Q: The target is human abasic site processing protein HMCES, and the binder is a nanobody, with each chain numbered sequentially.

Target sequence: CGRTSCHLPRDVLTRACAYQDRRGQQRLPEWRDPDKYCPSYNKSPQSNSPVLLSRLHFEKDADSSERIIAPMRWGLVPSWFKESDPSKLQFNTTNCRSDTVMEKRSFKVPLGKGRRCVVLADGFYEWQRCQGTNQRQPYFIYFPQIKTEKSGSIGAADSPENWEKVWDNWRLLTMAGIFDCWEPPEGGDVLYSYTIITVDSCKGLSDIHHRMPAILDGEEAVSKWLDFGEVSTQEALKLIHPTENITFHAVSSVVNNSRNNTPECLAPV

Starting nanobody: EVQLVESGGRLVRTGGSLRLSCAASGLTFSSYAMGWFRQAPGKEREVVAAISRSGGSTWHADFVKGRFTISRDNAKNTVYLQMNSLKPEDTAVYYCAANWGYHLTEDAYDYWGQGTQVTVSS

This is the structural model for those sequences.
């Protein structure tokens, strides 16, 4: 997983993240660093995307079931990294394989500190290798969406009213992530960064790509992944598995160039 | 300065019972998950039981399940291990430990006590 869409305006995104805390109270996540949120139909590694994490990471006495939403850098920078420039990291931390997560220092250390997050997206892109050519067919992959009388088609988002019909009630994709906090050696703000955990693809996606992000399907899974105060690392890792509750459609090659940030990136072809 | 001080370890007969306590100071106790670990001579240290920050979630190793119970009293900054039906193989130094996150392996735990000896005689 190396490309996502996360294009919703902040207020729409926040409402899509409504949740219940452990006492059953309806809440919205509280933002940290909202000015770093850069919505786009075409997000790539090293860009910032919003993640959910427990308030307990920021407040010693907080209820660990309460959620913060914050933009973080895609591509985990380990807390022990010594160079001044994160681009000099000599290994890829865009993704973390579930089968080795407890063997890799870059991932097991922050995981032991409870640094679990939920990575938010409209959906993700994968490229299918076409037999007999070097061409690759991009697909947009996302949760099945509940259809109502007010529902719109993804391809019809050409006006504010049509956009709202598609996206106002969109079910965001929720992927399991690990984050870390890096203090630059020359000073400055702490850098928050994340990796997306990956698993073998479910049967439904195996013809597109052999790996998929670990998807947290439903509020129980999301709550358990986030709540590092009450759910052990080992129990949380049981949530990491493929899911068949996913849908997709082919998209045009417009998405191939990561500078293209238009609805055409995820429109069905 | 964080301190974890275990107490209650002693010699007991097979089949006996014992309660270990661990008093914590220098940290906000109710914010930490706690664990009990043990190390027998010549063996690696192993997790015995763990408890979430609120006490609402507990975990016990299979080799003590049904015999040992972890609990905590956040008002007294104390975690406990109730040990019943003790066996000679339970003989070890028992350590309490604290970690910010709820985790079941020793490598994540930041703070450790000095240990208390439990000896179970035939």
């Amino acid at each position: 997983c190396g490309r996502t869409s996360c294009h919703l305006p902040r207020d729409v995104l926040t409402r899509a993240c409504a949740y219940q805390d452990r006492r059953g109270q309806q809440r919205l996540p509280e933002w940290r660093d909202p000015d770093k949120y850069c919505p786009s139909y075409n997000k790539s590694p090293q860009s910032n995307s919003p993640v959910l994490l427990s308030r307990l990471h920021f407040e010693k006495d907080a209820d660990s079931s309460e959620r913060i939403i914050a933009p973080m850098r895609w591509g985990l920078v380990p807390s022990w990294f010594k160079e001044s420039d994160p681009s000099k990291l000599q290994f890829n931390t865009t993704n973390c394989r579930s089968d080795t997560v407890m063997e890799k220092r870059s991932f097991k250390v922050p995981l032991g500190k409870g640094r679990r997050c939920v990575v938010l997206a409209d959906g993700f892109y994968e490229w299918q290798r076409c037999q007999g050519t070097n061409q690759r067919q991009p697909y947009f992959i996302y949760f099945p969406q509940i259809k109502t009388e007010k529902s719109g088609s993804i391809g019809a988002a050409d006006s504010p009213e049509n956009w709202e019909k598609v996206w106002d009630n969109w079910r965001l994709l929720t992927m399991a992530g690990i984050f870390d906090c890096w203090e630059p050696p020359e000073g400055g703000d702490v850098l928050y960064s994340y990796t997306i955990i990956t698993v073998d693809s479910c049967k439904g996606l195996s013809d597109i790509h052999h790996r998929m992000p670990a998807i947290l399907d439903g509020e129980e899974a999301v709550s358990k992944w986030l709540d590092f105060g009450e759910v052990s690392t080992q129990e949380a890792l049981k949530l990491i598995h493929p899911t068949e509750n996913i849908t997709f459609h082919a998209v045009s090659s417009v998405v191939n160039n990561s500078r293209n940030n238009t609805p055409e990136c995820l429109a069905p072809v | 300065e964080v301190q974890l001080v275990e107490s209650g370890g002693r010699l007991v007969r097979t089949g006996g019972s014992l309660r270990l306590s661990c008093a914590a100071s220098g940290l906000t106790f109710s914010s930490y998950a706690m664990g009990w670990f043990r190390q027998a001579p010549g063996k690696e240290r192993e997790v015995v039981a763990a408890i979430s920050r609120s006490g609402g979630s507990t975990w016990h190793a299979d080799f003590v399940k049904g015999r040992f119970t972890i609990s905590r009293d956040n008002a007294k900054n104390t975690v406990y291990l109730q040990m019943n039906s003790l066996k000679p193989e339970d003989t070890a130094v028992y350590y309490c430990a604290a970690n910010w996150g709820y985790h079941l392996t020793e490598d994540a735990y930041d703070y450790w006590g000095q240990g208390t000896q439990v000896t179970v005689s035939s």

A: All structures and outcomes discussed here are computed predictions, plausible but untested by experiment.

Q: What does Ser30Arg/Trp100Tyr/Thr105Glu do to the nanobody in the first trial?

A: Predicted affinity is about the same, so the starting design remains the parent, the best design so far. In CDR1, Arg30 gains a salt bridge to target Asp61, and in CDR3, Glu105 gains one to target Lys108. Tyr100 rests against target Leu56, Lys60 and Phe228, as tryptophan does, and adds a hydrogen bond to the Leu56 backbone. However, binder His103 loses its hydrogen bond to target Thr233, which may offset the gains.

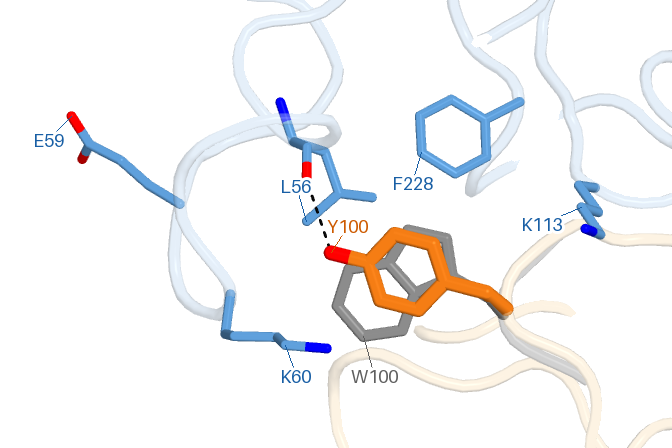
Trp100Tyr near target Leu56, Lys60 and Phe228, with the old side chain gray, the new one orange and target residues blue. The close-ups each come from a single predicted structure, whose polar contacts are dashed; the text counts only contacts that most of the models share.

Q: What about Trp100Ser?

A: It is predicted to bind slightly worse and is dropped. Serine gives up the ring's packing and only grazes target Lys113 and Phe228. Hydrogen bonds shift nearby too, with binder Ser30 and Ser31 engaging target Asp61, which perhaps softens the loss.

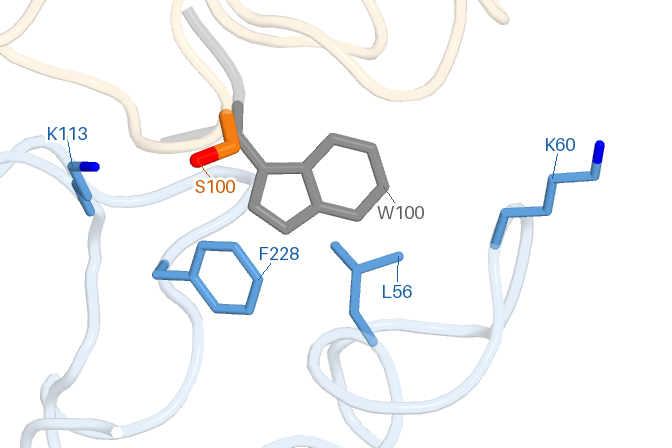
Trp100Ser beside target Leu56, Lys60, Lys113 and Phe228.

Q: How does Ala108Asn in CDR3 fare?

A: Predicted affinity falls, and the parent stays. Either side chain lies against target Gly112, but with asparagine, binder Trp100 loses contact with target Leu56. Binder Ser31 and Arg53 also lose hydrogen bonds to the backbone of target Lys60 and Ala62, although new bonds form to target Asp61. The larger amide may nudge the nanobody out of position.

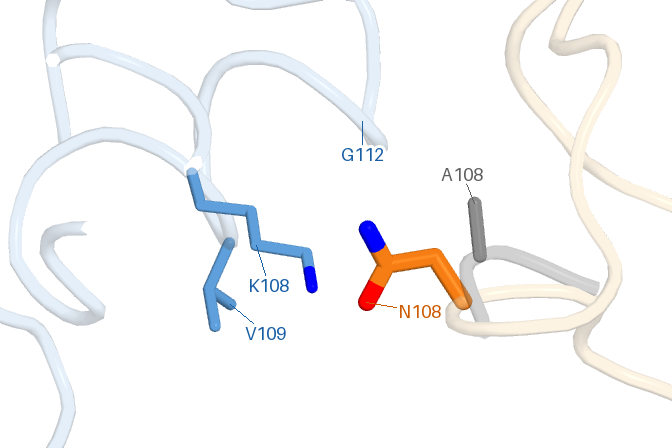
Ala108Asn with target Lys108, Val109 and Gly112.

Q: What happens with Ser30Asn/Trp100Tyr/Thr105Asp?

A: Predicted affinity rises sharply, and this becomes the parent. Tyr100 keeps aromatic contact with target Leu56 and Phe228, and its hydroxyl suits a hydrogen bond to the Leu56 backbone. Asn30 only brushes target Asp61, and Asp105 skims target Met102 and Gln234, while binder His103 again loses its bond to target Thr233. Tyr100 is also present in the first trial, which brings no gain, so no single mutation can take the credit. The contacts do not explain so large an effect.

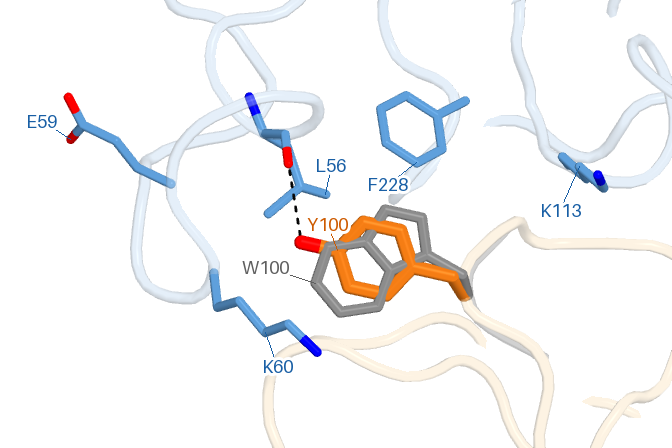
Trp100Tyr among target Leu56, Glu59, Lys60, Lys113 and Phe228.

Q: And Arg53Thr, in CDR2?

A: The calculation has no real preference, so Arg53 stays. Threonine loses arginine's contact with target Leu56 and its hydrogen bond to the backbone of target Ala62. It keeps the main-chain hydrogen bond with target Gly229 and adds a bond to target Glu230, apparently an even trade.

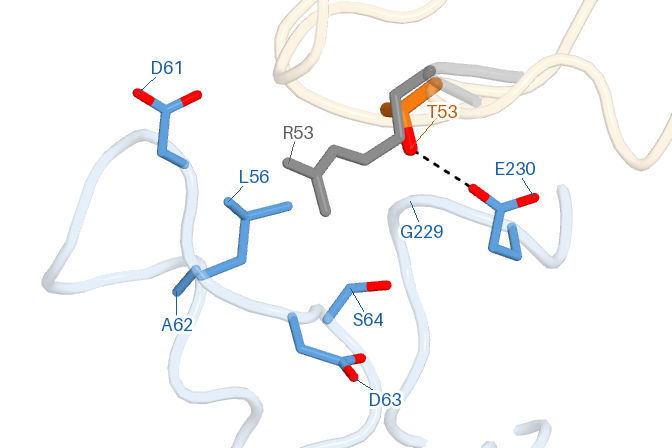
Arg53Thr with target Leu56, Ala62, Gly229 and Glu230.

Q: What comes of Phe63Ser/Asp105Glu/Glu106Ala?

A: This is probably harmful to predicted affinity and is not kept. The longer Glu105 reaches target Lys108 for a salt bridge, and binder His103 regains its bond to target Thr233. Binder positions 63, in the framework, and 106, in CDR3, have no lasting contact with the target before or after, so the contacts leave the likely decline unexplained.

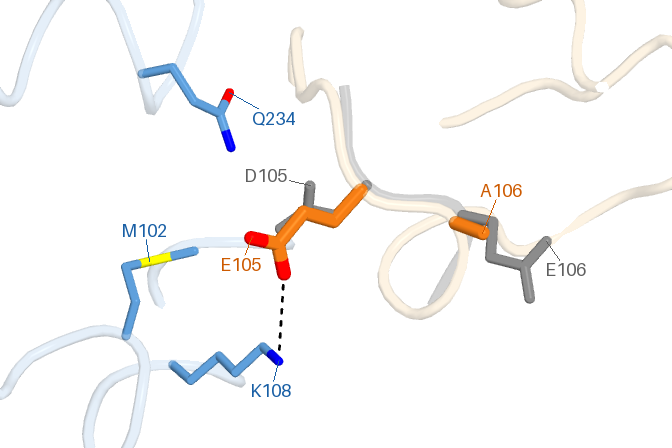
Asp105Glu and Glu106Ala with target Met102, Lys108 and Gln234.

Q: How does Gly101Ala/Glu106Ala/Ala108Ser, all in CDR3, compare with the parent?

A: It is slightly favored by the calculation, and all three mutations carry forward. Where Gly101 hardly reaches target Phe228, alanine's methyl group settles against it and target Lys113. Ser108 stays against target Gly112, Ala106 remains off the interface, and binder Arg53 gains a hydrogen bond to the backbone of target Lys60. The added packing at 101 is a plausible cause, though this trial does not isolate it.

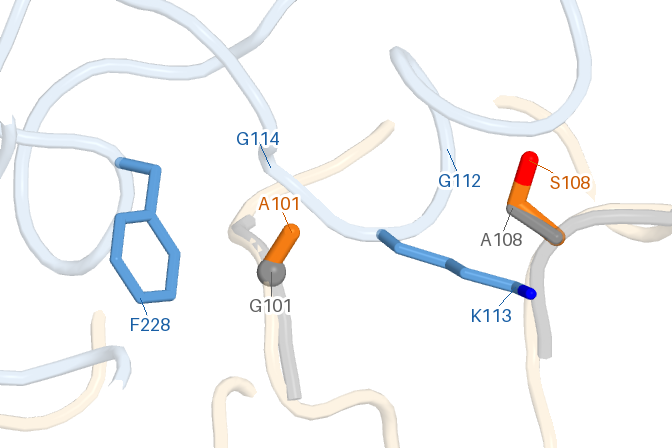
Gly101Ala and Ala108Ser near target Gly112, Lys113 and Phe228.

Q: What is the effect of Ser54Lys in CDR2?

A: It is expected to reduce affinity, so Ser54 stays. Serine hydrogen-bonds to target Glu230 through both its backbone and its hydroxyl. Lysine keeps only the backbone bond and lies along the glutamate without forming a salt bridge, while binder Arg53 loses its bond to target Lys60. A short, well-placed donor seems to suit this carboxylate better than a long side chain of opposite charge.

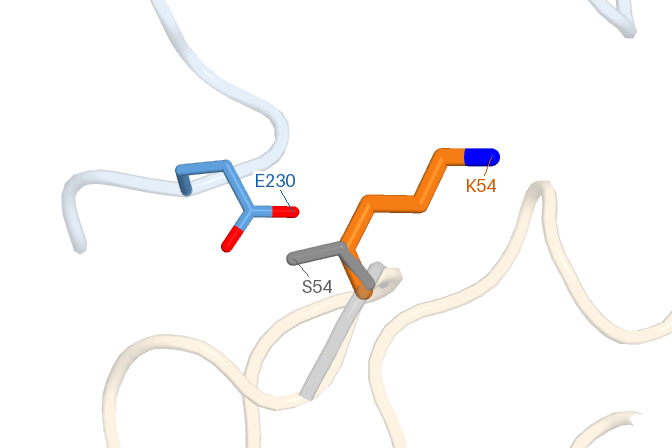
Ser54Lys next to target Glu230.

Q: What does Asp105Glu do on its own?

A: Predicted affinity hardly moves, and the parent is retained. Glutamate turns a glancing contact with target Lys108 into a salt bridge, but the backbone of binder Leu104 loses its hydrogen bond to target Gln234. These may cancel, and exposed salt bridges often add little because water already solvates both charges well.

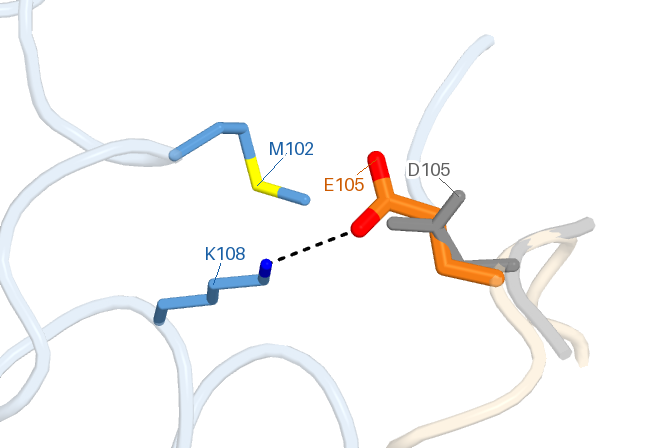
Asp105Glu with target Met102 and Lys108.

Q: And Asn30Ser/Phe63Ser?

A: The pair is predicted to be harmless but offers no gain, so it is left out. Either residue at binder position 30 just grazes target Asp61, and position 63 stays clear of the target. Binder Arg53 loses its bond to target Lys60 at no evident cost, which suggests that this loss alone does not explain the Ser54Lys result.

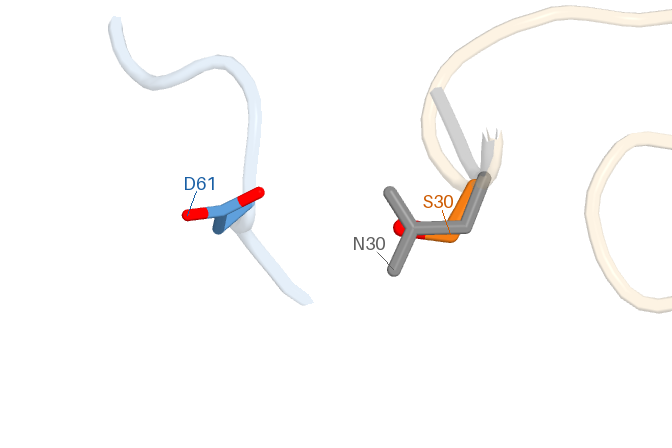
Asn30Ser beside target Asp61.

Q: How about Ala33Gly/Ala106Glu/Ser108Ala?

A: It is predicted to bind about as well as the parent, which stays. Binder positions 33, in CDR1, and 106 do not engage the target in either form, Ala108 meets target Gly112 as serine does, and binder Arg53 again lets go of target Lys60. Undoing two of the three mutations last adopted costs little, which points toward Ala101 as the useful one, although Ala33Gly clouds the comparison.

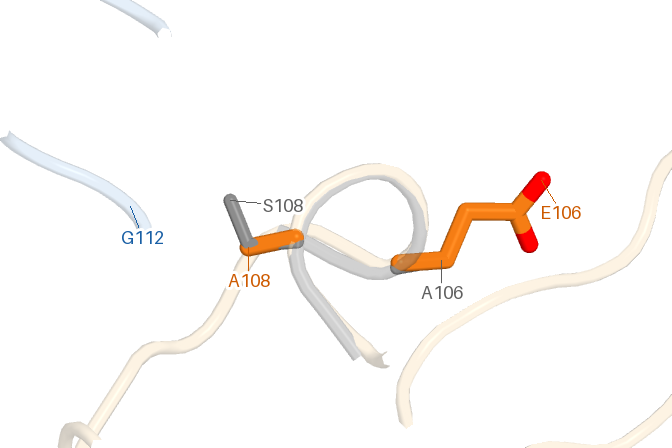
Ser108Ala and Ala106Glu with target Gly112.

Q: What does the calculation make of Leu27Phe/Asp110Glu?

A: The pair is expected to enhance affinity slightly and gives the new parent. Neither binder position, 27 in CDR1 or 110 in CDR3, holds a contact with the target before or after. An effect on loop shape is possible, but the contacts offer no explanation.

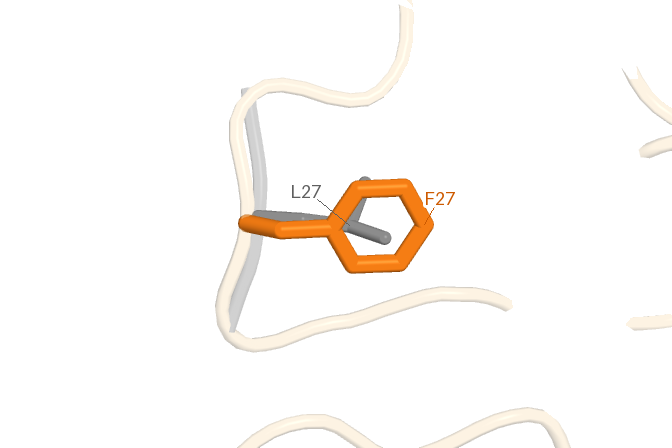
Leu27Phe, with no target residue close enough to be drawn.

Q: What follows from Asn30Arg?

A: Predicted affinity stays level, so Asn30 remains. Arginine forms a salt bridge with target Asp61, where asparagine has no stable contact, and binder Asp105 gains one with target Lys108. As in the first trial, pairing these charges brings no net benefit.

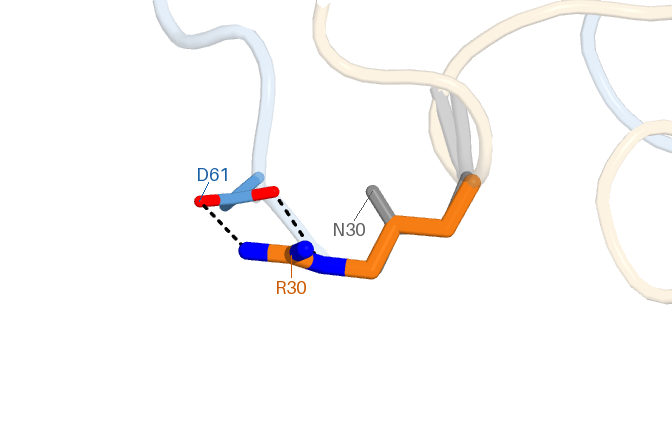
Asn30Arg near target Asp61.

Q: And Gly56Leu, in the nanobody's CDR2?

A: It is neutral in the calculation and is not adopted. Like glycine, leucine makes only passing contact with target Glu230, so its bulk probably finds little to bury. New contacts elsewhere, including binder Thr28 against target Lys60 and a hydrogen bond from binder Ser57 to the backbone of target Glu230, yield no clear advantage.

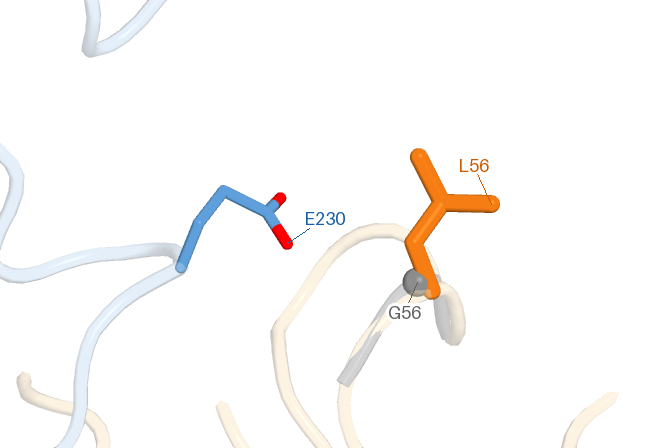
Gly56Leu beside target Glu230.

Q: Which design is best overall?

A: It is the current parent, which is predicted to bind far better than the start and has a confidently modelled interface. It carries Leu27Phe/Ser30Asn/Trp100Tyr/Gly101Ala/Thr105Asp/Glu106Ala/Ala108Ser/Asp110Glu.

Final nanobody: EVQLVESGGRLVRTGGSLRLSCAASGFTFNSYAMGWFRQAPGKEREVVAAISRSGGSTWHADFVKGRFTISRDNAKNTVYLQMNSLKPEDTAVYYCAANYAYHLDADSYEYWGQGTQVTVSS

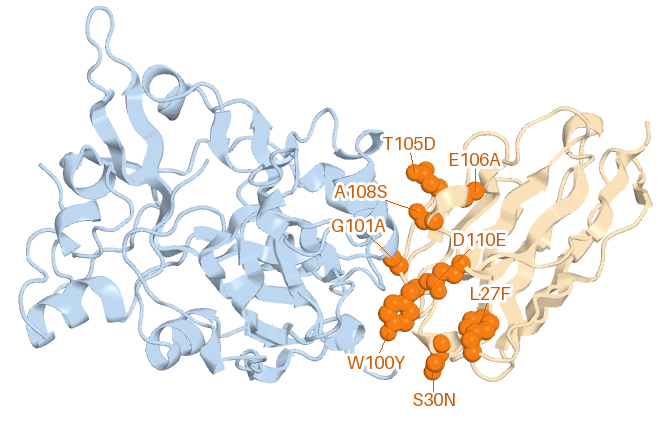
The whole final complex, with the target pale blue, the binder pale orange and side chains that differ from the start as orange spheres.

Q: What does this target want from a binder?

A: The predictions favor an aromatic ring at binder position 100 against target Leu56, Lys60 and Phe228, with tyrosine adding a hydrogen bond to the target backbone. They also favor small residues nearby: probably alanine at 101 against target Lys113, and alanine or serine at 108 against target Gly112. Binder Asn99 bonds to that glycine, and binder Tyr102, His103 and Leu104 hold the target stretch from Phe228 to Gln234, though no trial varies these four.

In CDR2, the hydroxyls of Ser52 and Ser54 engage target Glu230, while position 53, as arginine or threonine, pairs its backbone with target Gly229. In CDR1, Ser31 bonds to the backbone of target Lys60.

The calculation disfavors lysine at binder position 54, asparagine at 108 and, more mildly, serine at 100. Extra salt bridges to target Asp61 or Lys108 bring no predicted gain, so close fit and well-placed hydrogen bonds appear to matter more here than added charge pairs.